Fitting a minibinder to a Photobacterium lipoprotein

A helix face made of glycine, alanine and methionine, bordered by long polar and charged side chains, poses an awkward problem: a binder must cover a low, greasy surface while accommodating neighbours that are comfortable in water. Such a face, with some nearby loops, forms the site on our target, a putative lipoprotein from Photobacterium. None of these binders has been made or assayed, so all structures and outcomes are computed.

The target sequence is: MKGKRFSLTLLSLFALPTLAATPSFDCTKASSSVEELICSNNELATLDNTLNTVYKQAMANYPSTEKKQQKAMQRGWIKGRNECWKSSDVLSCVADNYRDRILELQITGGLLKAPETITLQCNNEKQPVTVAFYNQTDPSSMVFTIGDDQLIAQQQPTASGIHYSGQNLEYIEHQGKIDITYMAKKLHCLVQ

The starting binder sequence is: DFRQYVTKIRVKLGRPLDLDNPDSEASRQIREFLSNIGIPDDPKEKEAFKIDDNTYDIILFFN

The binder has 63 residues and carries all the mutations; every residue numbered above 63 belongs to the target. Its three strands lie against the target's helical face, while its own helix reaches the target loop around Met183. Each step is compared with the parent sequence, meaning the best design so far.

In step 1, F49A with D57E leaves the predicted hold on the target far looser than the parent's. In the parent, binder Phe49 rests against target Lys68 and Gln69, and Asp57 hydrogen-bonds to that glutamine from the next strand. The variant has no reliable placement, perhaps because removing the ring and lengthening the acid disturb the same patch.

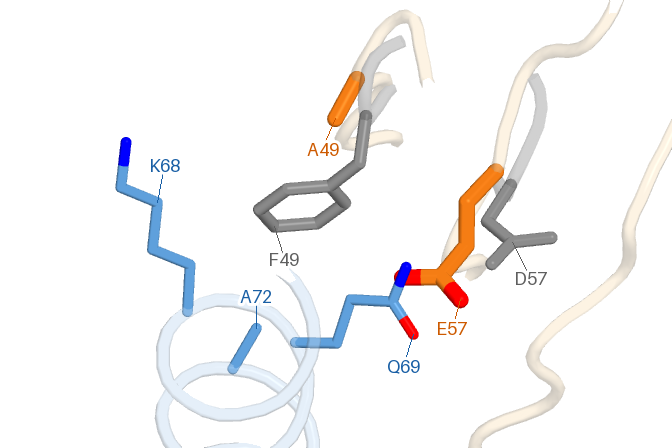
F49A and D57E overlaid on the parent's pose near target Lys68, Gln69 and Ala72, with old side chains gray, new ones orange and target residues blue. Each close-up shows one of several predicted models, with close polar atoms joined by dashes; some don't hold up in repeat predictions, and the text doesn't count them.

With F33K, E47Y and I51N in step 2, affinity is expected to fall sharply. The mutations put a charge where Phe33 meets target Met183, remove the acid that pairs with Arg75, and make a marginal strand contact polar. No dependable pose emerges, so the blame cannot be divided.

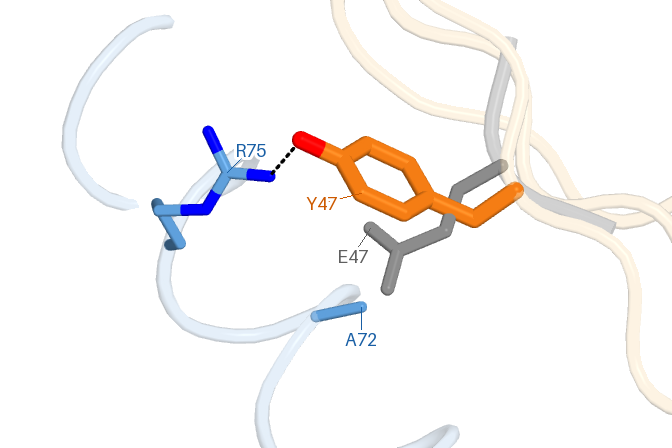
E47Y beside target Ala72 and Arg75.

Predicted binding for the F2L, Y5I and F33Y variant in step 3 seems weaker than for the parent. In the binder's opening loop, position 2 moves from target Glu83 to Cys93, while Ile5 still touches Gly80 and Glu83. Tyr33 stays on Met183, but nearby Asn36 stops packing against Ala184. A new salt bridge from binder Glu45 to Lys79 apparently does not compensate.

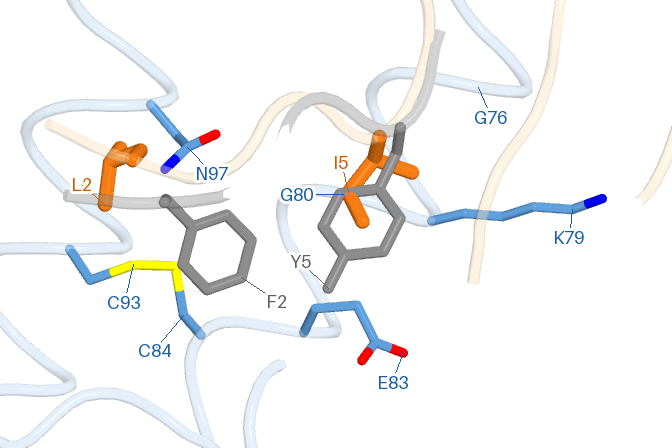
Y5I and F2L among target residues including Gly80, Glu83 and Cys93.

In step 4, V6Y, K12R and I37L loosen the modelled hold. On the first strand, Tyr6 gives up target Gly76 and hydrogen-bonds to Arg101 and Glu104, while Arg12 pairs with Asp148. On the binder helix, Leu37 loses Asn168 and Asn36 loses its packing against Ala184. Added polar contacts need not pay, since each group must first shed water.

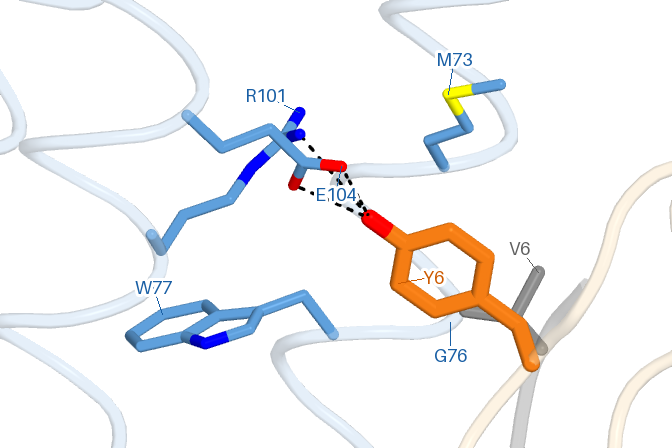
V6Y with target Met73, Gly76, Arg101 and Glu104.

Given I37Y and E45Q in step 5, affinity is predicted to decrease. Tyr37 keeps target Met183 and trades Asn168 for a hydrogen bond to Asp149, but binder Phe33 and Asn36 lose their packing. Position 45 makes no lasting contact in either form. The larger ring may unseat the helix.

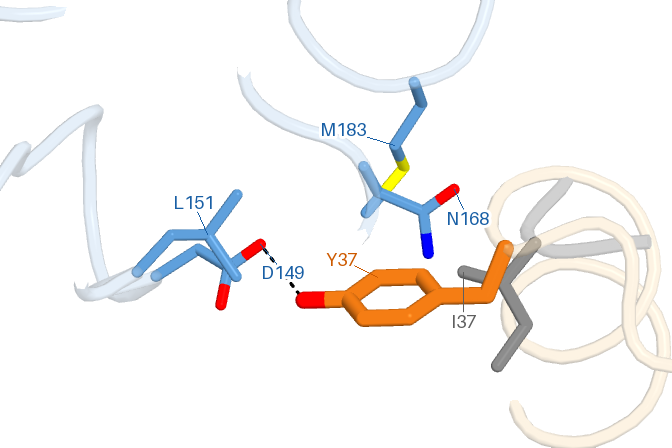
I37Y near target Asp149, Asn168 and Met183.

Computed binding for the Q4M and F49Q variant in step 6 looks far weaker. The parent uses Gln4 against target Gln167 and Phe49 against Lys68 and Gln69; the variant cannot be placed with confidence. Glutamine may be a poor substitute for a ring lying along the carbon stems of those side chains, although Q4M could contribute.

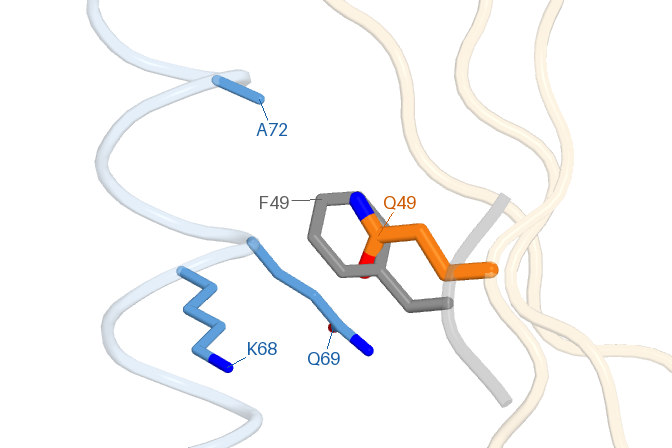
F49Q overlaid on the parent's pose by target Lys68, Gln69 and Ala72.

In step 7, E45W alone leaves the predicted grip looser. Unlike the glutamate, the tryptophan reaches from the second strand to target Ala72 and Gly76. The binder shifts, however, and its helix loses packing against Met183, Ala184 and Asn168. The local gain seems to cost more elsewhere.

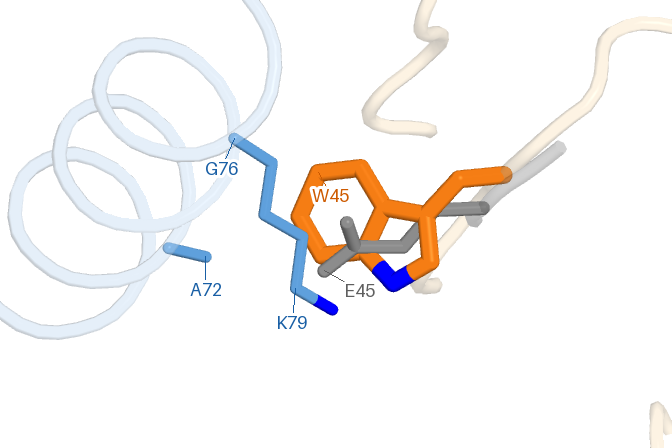
E45W near target Ala72, Gly76 and Lys79, with the parent overlaid on the new pose.

With K8R, V11K and N63D in step 8, affinity is expected to drop. Position 8 exchanges its hydrogen bond to target Gln69 for contact with Asp148, position 63 lets go of Lys79, and Lys11 finds no regular partner. The pose moves again, separating binder Tyr5 from Gly80, Val6 from Gly76 and Phe33 from Met183, which plausibly explains the loss.

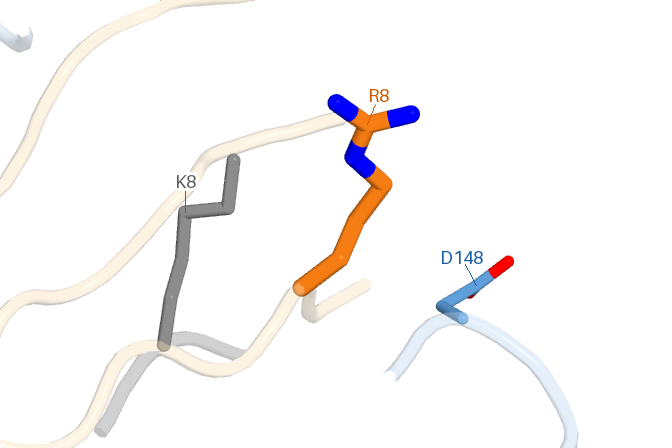
K8R beside target Asp148, with the parent overlaid on the new pose.

Predicted binding for the R15S variant in step 9 seems stronger, and it becomes the parent sequence. Neither side chain at this loop position consistently touches the target, so the contacts do not explain the gain.

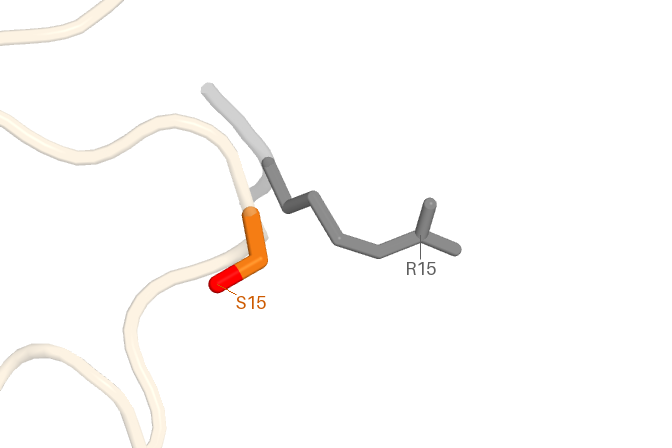
R15S, with no target residue close enough to draw.

In step 10, K12R with I37L leaves the computed hold looser. Arg12 has no stable partner this time. Leu37 moves from target Asn168 and Met183 to Tyr182 and a backbone hydrogen bond with Ala184, while binder Ile39 takes over from Phe33 on Met183. Leucine and isoleucine differ only in branching, so shape may matter here.

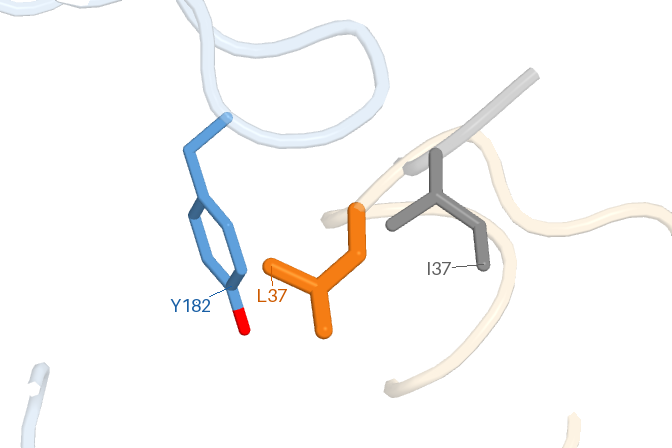
I37L beside target Tyr182, with the parent overlaid on the new pose.

Given F49Q and D57L in step 11, affinity is predicted to fall steeply. The ring over target Lys68 and Gln69 is gone, leucine cannot supply the aspartate's hydrogen bond, and no trustworthy pose results. Every variant lacking Phe49 has fared this way, which implicates the ring, though it is never changed alone.

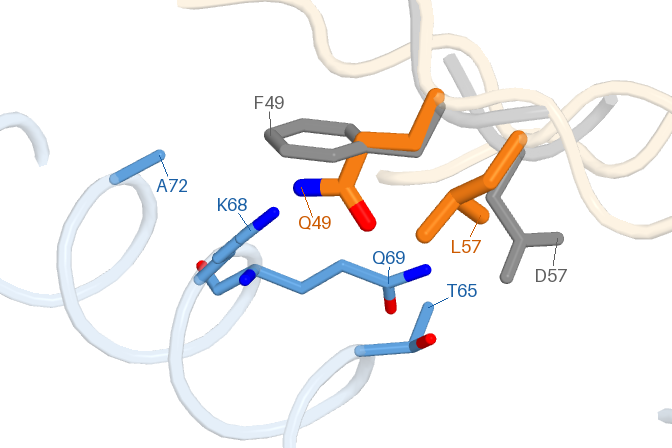
F49Q and D57L overlaid on the parent's pose near target Thr65, Lys68, Gln69 and Ala72.

Modelled binding for the K12R and G38D variant in step 12 seems about level with the parent, which is retained. Arg12 turns a glancing contact with target Asp148 into a salt bridge, and loop residue Asp38 grazes Asn168. Losing the Gln4 hydrogen bond to Gln167 and the Phe61 contact with Arg75 may offset this. The result also hints that I37L is the costly mutation in step 10.

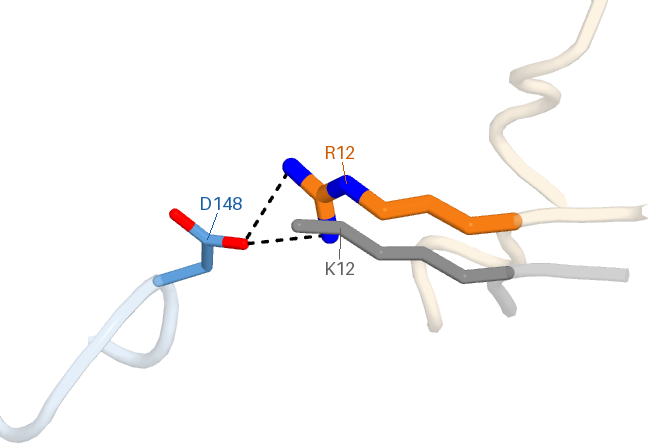
K12R beside target Asp148.

In step 13, V6L, I9L and I39L tighten the predicted hold, and all three are carried forward. Leu6 covers target Met73 and Gly76 as valine does, and its extra carbon may fit that nonpolar patch better. Positions 9 and 39 stay off the interface but could act through the fold, so credit is uncertain. The gain comes despite binder Glu45 and Phe61 losing contact with Arg75.

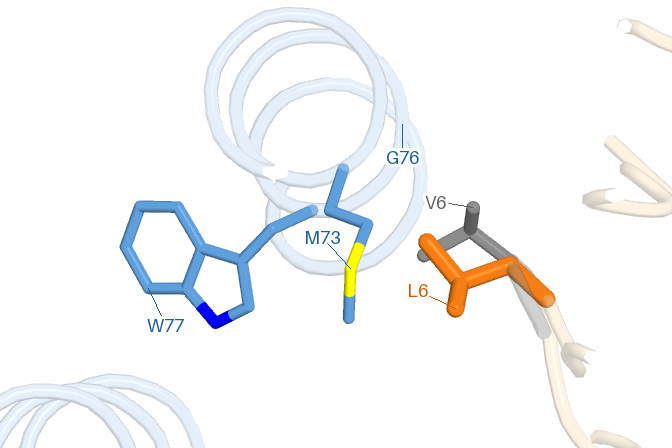
V6L against target Met73, Gly76 and Trp77.

With D23E and K44Y in step 14, affinity is expected to increase, and both join the parent sequence. Loop position 23 remains without a partner, whereas position 44, previously unengaged on the second strand, now lies against target Lys79. A ring suits lysine's long carbon chain and brings no like charge. Binder Asp1 also gains hydrogen bonds to Ser88, while Asn63 leaves Lys79 and Asn36 loses its backbone bond to Ala184.

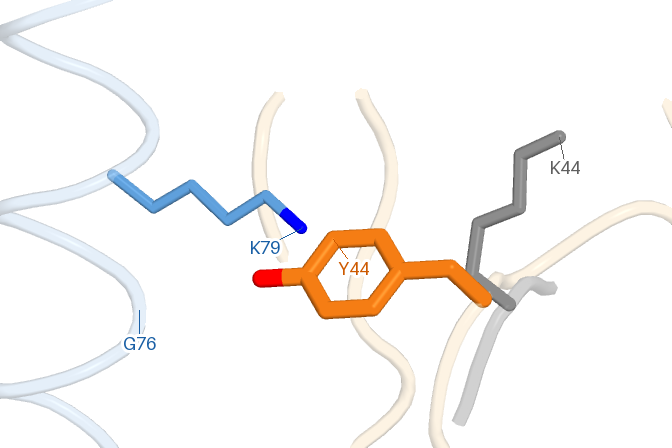
K44Y near target Gly76 and Lys79.

Computed binding for the Y5T variant in step 15 seems weaker than for the parent. Tyr5 spreads over target Gly76, Trp77 and Gly80, but threonine reaches only Gly80, and the Asp1 bonds to Ser88 disappear. Glycines leave the helix backbone exposed, and a broad ring probably covers it better than a short, branched side chain.

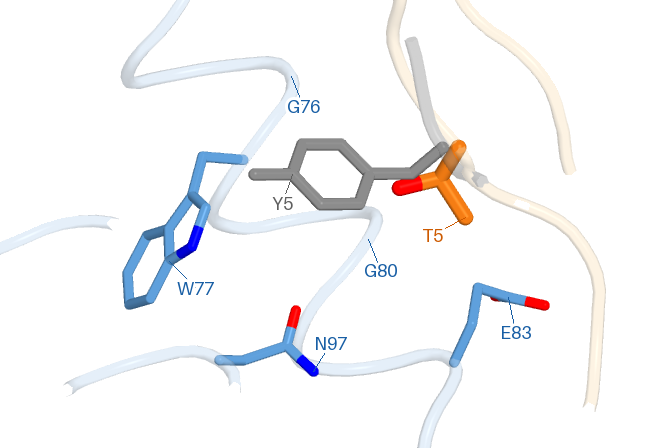
Y5T with target residues including Gly76, Trp77 and Gly80.

In step 16, Y44R leaves the modelled hold looser. Arginine does not stay on target Lys79, perhaps because both are positive. Binder Asn63 returns to that lysine, and Asp1 again loses Ser88. Since Glu23 is still present, this single mutation supports a contribution from Tyr44 itself.

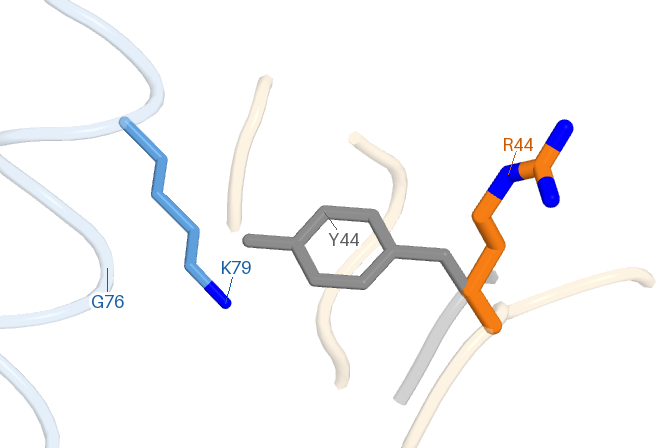
Y44R near target Gly76 and Lys79.

Given D1Q, Y5S and I37M in step 17, affinity is predicted to decrease greatly. Gln1 loses the aspartate's hydrogen bonds to target Ser87 and Ser88, and Ser5 merely brushes the surface that tyrosine covers. Met37 keeps Asn168 and Met183, so the opening loop is the likelier source of the damage.

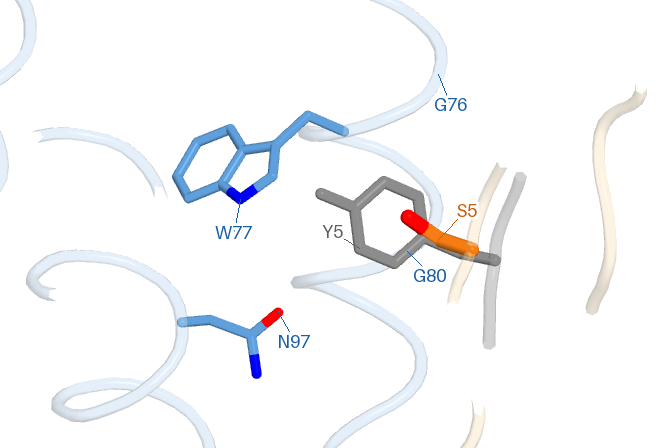
Y5S with target Gly76, Trp77, Gly80 and Asn97.

The best design overall comes from step 14 and carries V6L, I9L, R15S, D23E, I39L and K44Y. It is predicted to bind far better than the starting design, with a confidently modelled interface.

Its sequence is: DFRQYLTKLRVKLGSPLDLDNPESEASRQIREFLSNIGLPDDPYEKEAFKIDDNTYDIILFFN

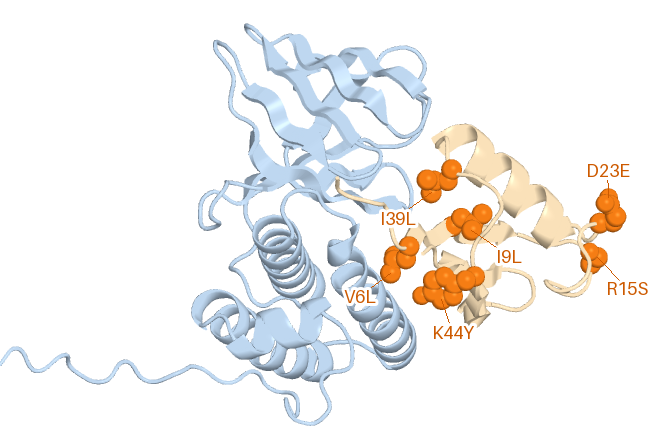
The whole final complex, with the target pale blue, the binder pale orange and side chains that differ from the start as orange spheres.

The predictions favor a binder that covers the target helix with rings and nonpolar side chains: Tyr5 over Gly76, Trp77 and Gly80, Leu6 on Met73, Tyr44 along Lys79, and Phe49 across Lys68, Gln69 and Ala72. Single mutations support the two tyrosines, while the other two rest on combined changes. Binder Ile59 and Phe61 complete this surface but are never varied. Around it, the best design keeps Phe33 and Ile37 on target Met183, hydrogen bonds from Lys8 and Asp57 to Gln69 and from Asp1 to Ser87 and Ser88, and the Glu47 salt bridge to Arg75.

The predictions disfavor shrinking the rings at binder positions 5 and 49, placing a positive charge at 44, putting bulky aromatics at 6 or 45, and probably replacing Ile37. They also give little reward for a new hydrogen bond or salt bridge that comes at the expense of existing packing.